# Redesigning a minibinder for a putative xanthine dehydrogenase accessory factor

The target is a putative xanthine dehydrogenase accessory factor from Cyanophyceae, possibly a single domain of it. Its site combines one face of a helix with neighbouring strands, loops and the start of another helix.

Target sequence: MLSRGPLVVATVVRTQGSVPHQAGAKLAVGSDGTLLGTIGGGAAEAEVIARAQTLLQTAVPVGDGDGESSPAGMQVSLDLNSPPLGVCGGRMHIWLQRWQGSLAQTLVAQILQALTQGPRAWLITPLDPQGFPYLRLGDSNVEHFASLPSRPQLLAGSWVEPLLPSPTLLIVGAGHCGLSLAQIAHLAGFRIWVQDDRPDWVTPQRFPVAERLCSEPFAQLIPHLHRIPQLYIALVTRSYSLDCQILRAIYHSGLTPHYLGMIGSRKRVQTVLRTLAQEGIPETAVS

Starting binder sequence: MKIKDASNEELIDEFEKELKRGGYENTKDGKDAFSLARFARETEDERMKQVLALAYFDVVERIKQ

In silico complex, binder last:
């Protein structure tokens, strides 16, 4: 959207009482009228869209003129207790931020780099009409923020959002459970990797949302898995002996996924855990 | 997601009963669905819990068709 012209991002930065959406909800309004996201719909959203369109139309590019540029941001406070805005009984405080020009394009490139390559970053949006968003990198102590948040929140007059790389779910097993898991996890924002040693099962036709399909032995994936910042692994294999092989490979490789789950009957899971314990692999190391 | 978690657990229980009444508990597809339901109840990672519950609902829908 930004490469096609200026846009306004509306963010719910504070709520009081009953509201149609919680803080962190976003709506993007393009100069061509394109909309992305929502803050709850209805009359409240229509008012925000109108205010965003006004902010887009009053935008003044930064030039050599002194102080003729309009503010790039504004706060809108909506009272949802009274008509015409609604009957939800609460209040919403919304920050409208215009994104325009080379400064905005540079920041978008920096955001994309942080989301793909790291390091961990936070997008800081000062709630100051004359300010503009910027990145804070997490490789240093940040004295302005005693601890940077793990989720979006208002801190010290700024809206602070962690930029987390998309998590990757490796699905081991390409059966019915694996198919459903891939589709749903993709919708939930996961990058999808699928492994099954049966080549006819790991196809783009069966897994159109998968970023990576692998029919090679699981151990050949391990070097690639070490490079994934947020790795989730779900074992949905067809046998407990495959589960044991995979869990051995994970343990001996030193791989430390954020999540490791084995889907199966209680009997099968307990058999796997018992087998590995007899080999000296503690249950805590694989759960 | 606590309100959704309560609703999801009620739906998981109801579909489990439906699958048993339909005779699916000894089929391969039914056993796979019950494994997903158990895993959705037992996992502690909230993001995966939601994903597993929705995957279970999708599998149940396919079994019934």
């Amino acid at each position: 959207m930004l490469s096609r012209g200026p846009l306004v991002v509306a963010t719910v930065v504070r709520t009081q009482g009953s509201v149609p959406h919680q803080a962190g909800a976003k709506l993007a309004v393009g100069s061509d009228g394109t909309l992305l996201g929502t803050i709850g719909g209805g009359a409240a959203e229509a008012e925000v869209i109108a205010r965003a369109q006004t902010l887009l139309q009053t935008a003044v590019p930064v030039g050599d003129g002194d102080g003729e540029s309009s503010p790039a941001g504004m706060q809108v406070s909506l009272d949802l207790n009274s008509p015409p805005l609604g009957v939800c009984g609460g209040r919403m405080h919304i920050w409208l931020q215009r994104w325009q020009g080379s400064l905005a394009q540079t920041l978008v490139a920096q955001i994309l780099q942080a989301l793909t390559q790291g390091p961990r970053a936070w997008l800081i949006t000062p709630l100051d009409p004359q300010g503009f968003p910027y990145l804070r990198l997490g490789d240093s102590n940040v004295e302005h923020f005693a601890s940077l948040p793990s989720r979006p929140q208002l801190l010290a007059g700024s809206w602070v959002e962690p930029l987390l790389p998309s998590p990757t779910l490796l699905i081991v097993g390409a059966g019915h459970c694996g198919l459903s898991l891939a589709q749903i996890a993709h919708l939930a924002g996961f990058r999808i990797w699928v492994q099954d040693d049966r080549p006819d099962w790991v196809t783009p036709q069966r897994f159109p949302v998968a970023e990576r399909l692998c029919s090679e032995p699981f151990a050949q994936l391990i070097p690639h898995l070490h490079r994934i910042p947020q790795l989730y692994i779900a074992l949905v294999t067809r046998s407990y002996s495959l589960d044991c092989q995979i869990l051995r490979a994970i343990y001996h490789s030193g791989l430390t996924p954020h999540y490791l789950g084995m889907i199966g009957s209680r009997k099968r899971v307990q058999t796997v855990l018992r087998t590995l314990a007899q080999e000296g692999i503690p249950e805590t190391a694989v759960s | 997601m606590k309100i959704k978690d309560a609703s999801n657990e009620e739906l998981i229980d109801e579909f489990e009963k439906e699958l048993k009444r339909g005779g699916y508990e000894n089929t391969k597809d039914g056993k796979d669905a019950f494994s997903l339901a158990r895993f959705a109840r037992e996992t502690e990672d909230e993001r995966m819990k939601q994903v597993l519950a929705l995957a279970y609902f999708d599998v149940v829908e396919r079994i019934k068709q």

The binder has 65 residues, so every residue mentioned with a higher number belongs to the target. At the start, binder helix 2 lies against Cys177 and the stretch from Tyr259 to Arg266, while helix 3 follows the target helix from Ser180 to Ala188.

All structures and outcomes here are computed predictions, and binding has not been measured. Each mutant is compared with the parent sequence, the best design up to that point.

1. Asp29Pro+Met48Gln is predicted to be harmful. In the parent sequence, Asp29 only grazes target His176, but Met48 rests against Leu169, Tyr232 and Tyr259. The mutant cannot be placed reliably on the target. A polar amide may suit that hydrophobic patch poorly, and proline may disturb helix 2, so either replacement could be responsible.

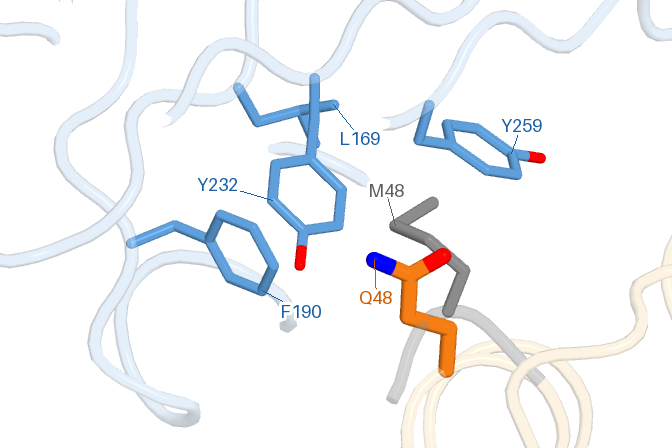
Met48Gln laid onto the parent's pose near Leu169, Tyr232 and Tyr259, with the old side chain gray, the new one orange and target residues blue. In every panel, a dashed line is a polar contact in that particular model; some don't hold up in repeat predictions, and the text doesn't count them.

2. Val59Ala is inferior by the score. Val59, on helix 3, makes only glancing contact with target His176 and Ser180, yet the binding position becomes uncertain once it is shortened. Such light contacts do not explain the loss.

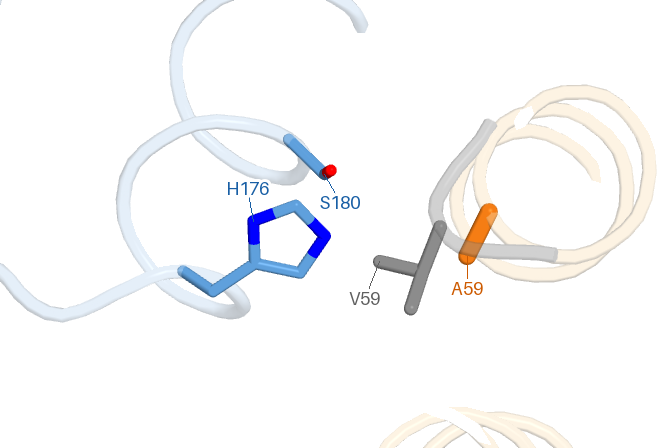
Val59Ala beside target His176 and Ser180.

3. Val51Ala+Asp58Glu is predicted to be damaging. Before the change, Val51 sits against target Ala185 and Asp58 hydrogen-bonds to Ser180; afterwards, no dependable arrangement emerges. Alanine could leave a gap and the longer glutamate could misalign the hydrogen bond, but their effects cannot be separated.

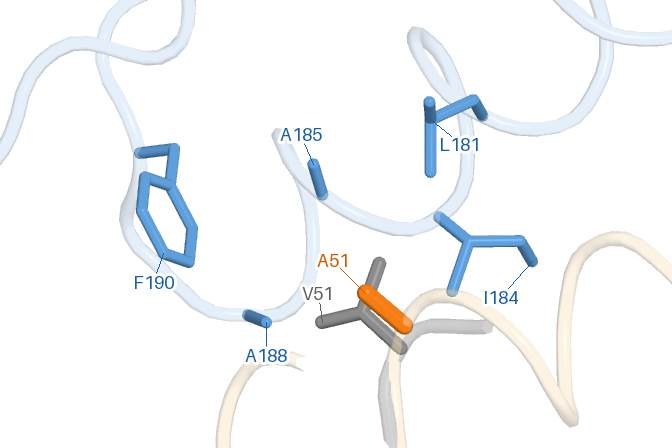
Val51Ala laid onto the parent's pose, with target Leu181, Ile184, Ala185, Ala188 and Phe190.

4. Phe39Gly is far superior by the score. The phenylalanine, on helix 2, lies across target Tyr259, Gly261, Met262 and Ile263. Glycine has no lasting contact, but binder Leu52 now reaches Ile263. Perhaps the rigid ring fits this surface poorly and keeps the rest of the binder from settling, a reminder that touching the target does not make a residue useful. This mutant becomes the parent sequence.

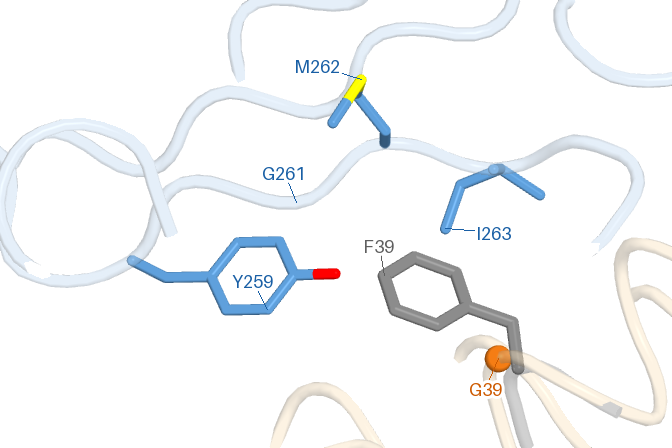
Phe39Gly with target Tyr259, Gly261, Met262 and Ile263.

5. Ser35Glu+Leu36Val is predicted to be very harmful. Glu35 retains the serine's hydrogen bond to the backbone of target Ser265, and Val36 still meets Cys177, but both positions lose contact with Ile263. Poorer coverage of that hydrophobic side chain is a plausible cause, as is a larger, charged residue against the target loop.

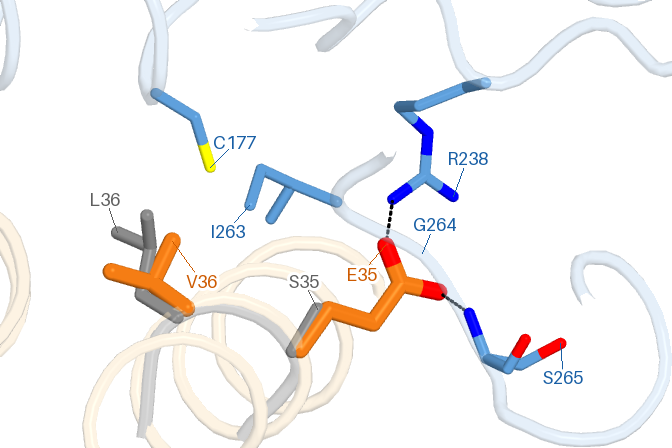
Ser35Glu+Leu36Val near target Cys177, Ile263, Gly264 and Ser265, with the parent laid onto the mutant's pose.

6. By the score, Leu36Pro is far inferior. Leucine here touches target Cys177 and Ile263, whereas the proline mutant has no trustworthy placement. Proline lacks the backbone NH needed for helical hydrogen bonding, so it probably distorts helix 2 as well as removing the leucine's packing.

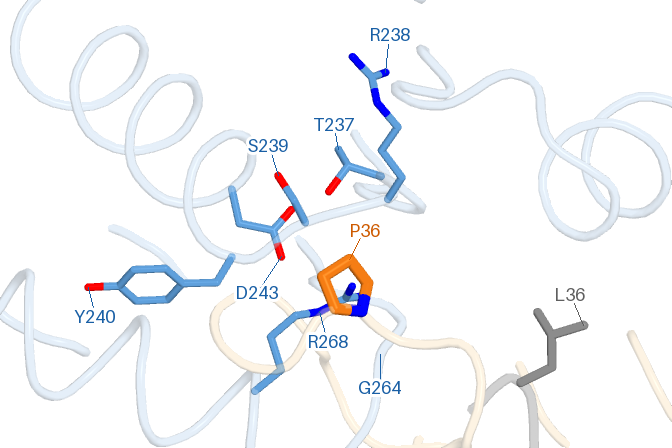
Leu36Pro laid onto the parent's pose, with target residues including Arg238, Tyr240 and Gly264.

7. The pair Asp29Asn+Asp58Leu is predicted to be damaging. Position 29 loses its faint contact with target His176. Leu58 lies against Ser180 and Ile184 but cannot make the aspartate's hydrogen bond to Ser180. The added nonpolar contact may not repay the lost bond, although Asn29 could also contribute.

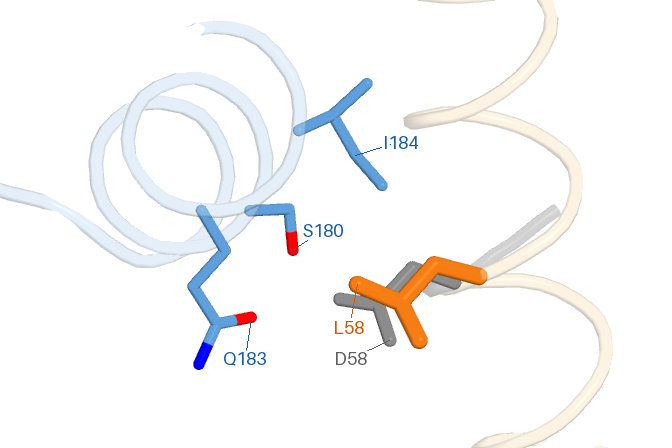
Asp58Leu with target Ser180, Gln183 and Ile184.

8. Glu42Asp+Leu54Phe is predicted to be advantageous. Both positions keep their partners: Asp42 forms the salt bridge with target Arg266, and Phe54 covers Ile184. Binder Arg38 also gains contact with Ser265. The shorter acid may draw helix 2 closer, or the ring may cover Ile184 more fully. Neither can be credited alone, and both enter the parent sequence.

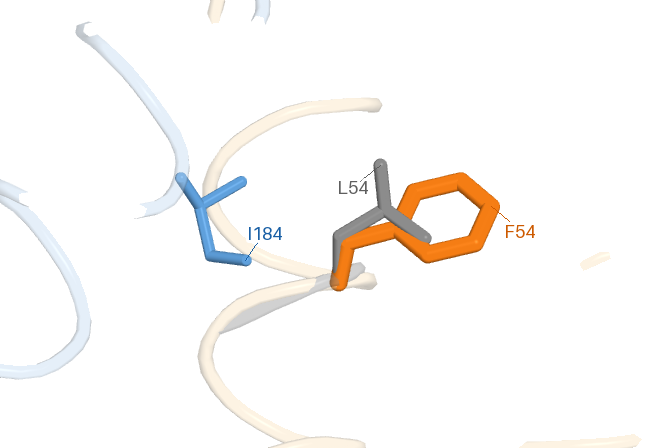
Leu54Phe beside target Ile184.

9. With Arg47Ile, the design is inferior by the score. Arg47, early in helix 3, leans on target Pro167 and Phe190 and hydrogen-bonds to the backbone of Ala188. Isoleucine keeps only Phe190, while binder Arg38 loses Ser265 and Met48 loses Phe190. Arginine's reach and polar tip appear to provide something a short, branched hydrophobe cannot.

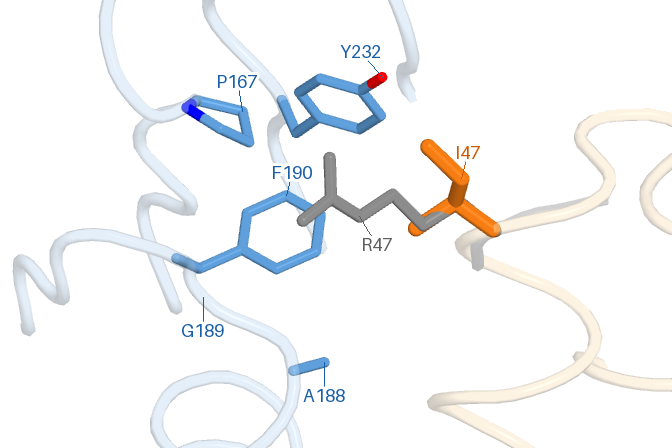
Arg47Ile with target Pro167, Ala188 and Phe190.

10. Asp42Asn+Arg47Phe is predicted to be severely damaging, and the modelled complex becomes unreliable. Neutral asparagine cannot form the salt bridge to target Arg266, and a phenyl ring cannot donate a hydrogen bond to Ala188. Weakening polar anchors on both helices at once may account for the size of the loss.

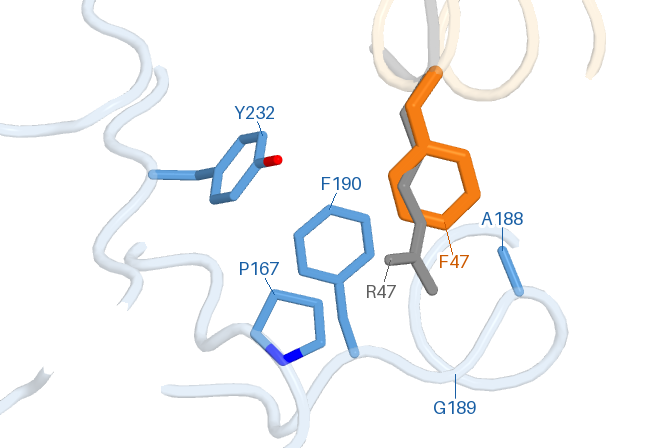
Arg47Phe near target Pro167, Ala188 and Phe190.

11. Ala55Leu+Arg62Gln comes out far inferior by the score. Leu55 adds target Ile184 to the alanine's contacts with Ser180 and Leu181, while Gln62 loses the hydrogen bond to Gln183 and merely brushes Ser180. Elsewhere, binder Ser35 and Asp45 gain hydrogen bonds to Gly264 and Tyr232 respectively, but Asp32 and Leu36 leave Cys177, and Arg38 leaves Ser265. These scattered changes suggest that the binder shifts, possibly wedged by the larger residue at 55.

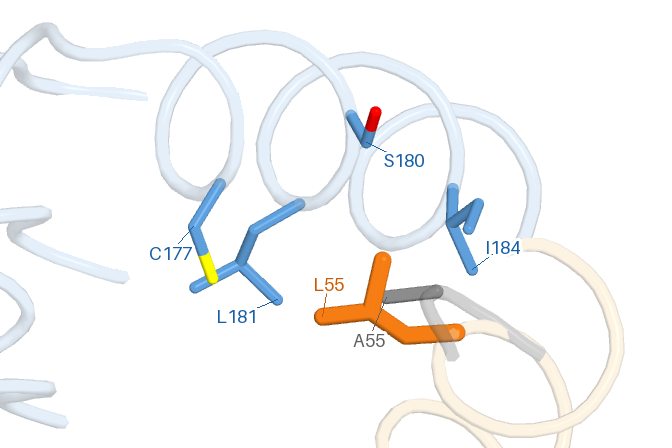
Ala55Leu with target Cys177, Ser180, Leu181 and Ile184.

12. Asp32Glu is predicted to be harmless, leaving the design about level. Either acid rests against target Cys177, so the extra methylene seems to matter little. The parent sequence keeps Asp32.

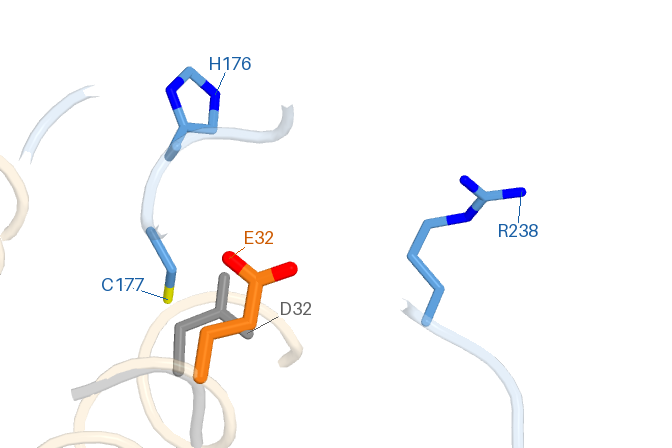
Asp32Glu near target His176, Cys177 and Arg238.

13. Ser35Gly+Gly39Leu is predicted to be helpful. Gly35 only skims the target loop where serine met Ile263 and Gly264, while Leu39 establishes contact with Gly261, Met262 and Ile263. Binder Val51 picks up Ile184 and Val59 picks up Cys177, whereas Asp32 loses Cys177, Met48 loses Phe190 and Leu52 loses Ile263. Leucine may fill a space that the original ring fitted badly, perhaps helped by the room freed at 35. Their separate effects are unknown, and both pass into the parent sequence.

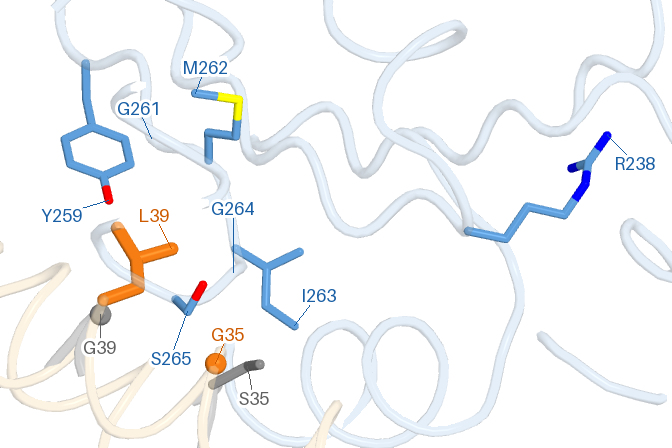
Ser35Gly+Gly39Leu with target Tyr259 and Gly261 through Ser265.

14. Asp45His is predicted to be tolerated, with no clear gain. Asp45, in the binder loop between helices 2 and 3, hardly reaches target Tyr232 and Tyr259; histidine contacts both and hydrogen-bonds to Tyr232. Binder Gly35 gains a backbone hydrogen bond with Gly264, Met48 regains Phe190, and Ala55 replaces Val51 against Ile184. The contacts do not explain why these additions bring no benefit, and the parent sequence keeps Asp45.

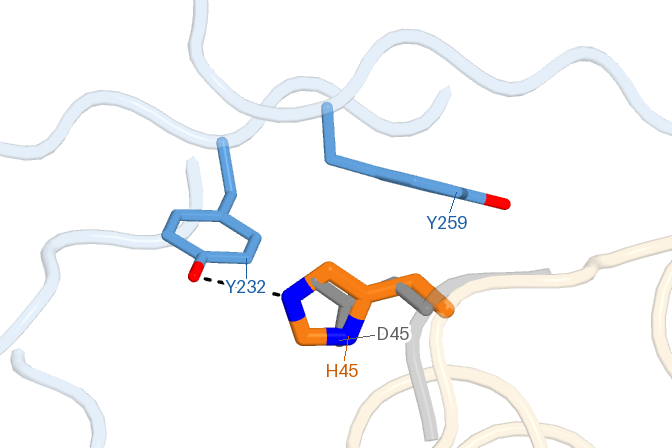
Asp45His beside target Tyr232 and Tyr259.

The best design is mutant 13, which carries Ser35Gly+Phe39Leu+Glu42Asp+Leu54Phe relative to the start. It is far superior to the starting binder by the score, and its interface is predicted with confidence.

Final binder sequence: MKIKDASNEELIDEFEKELKRGGYENTKDGKDAFGLARLARDTEDERMKQVLAFAYFDVVERIKQ

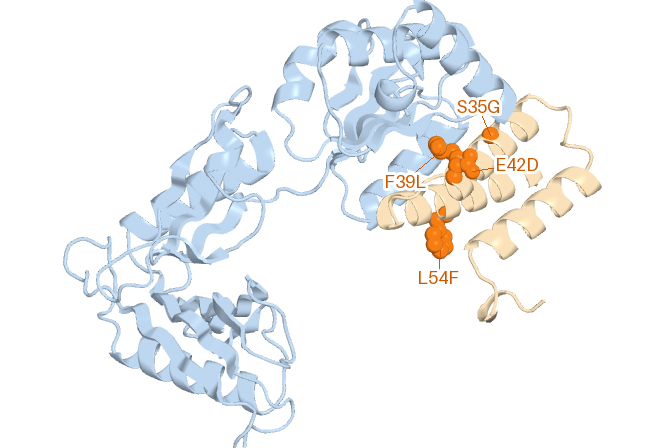
The final complex, with the target pale blue, the binder pale orange and side chains that differ from the start as orange spheres.

On binder helix 2, the predictions favor leucine at 36 against target Cys177 and an acid at 42 opposite Arg266, with Arg38 hydrogen-bonding to the backbone of Met262 and Gly264. At 39, glycine is much preferred to phenylalanine, and leucine paired with Gly35 is better still. Positions 32 and 45 accept the replacements tried.

On helix 3, they favor arginine at 47 beside target Phe190, methionine at 48 against Leu169, Tyr232 and Tyr259, and nonpolar residues along the target helix: Val51, Phe54, a small Ala55 and Val59. Asp58 supplies the hydrogen bond to Ser180. Several of these preferences rest only on paired replacements. With that caution, the predictions argue against proline in helix 2, shortening the hydrophobic residues at 36, 51 or 59, enlarging 55, and giving up the charged side chains at 42, 47 or 58.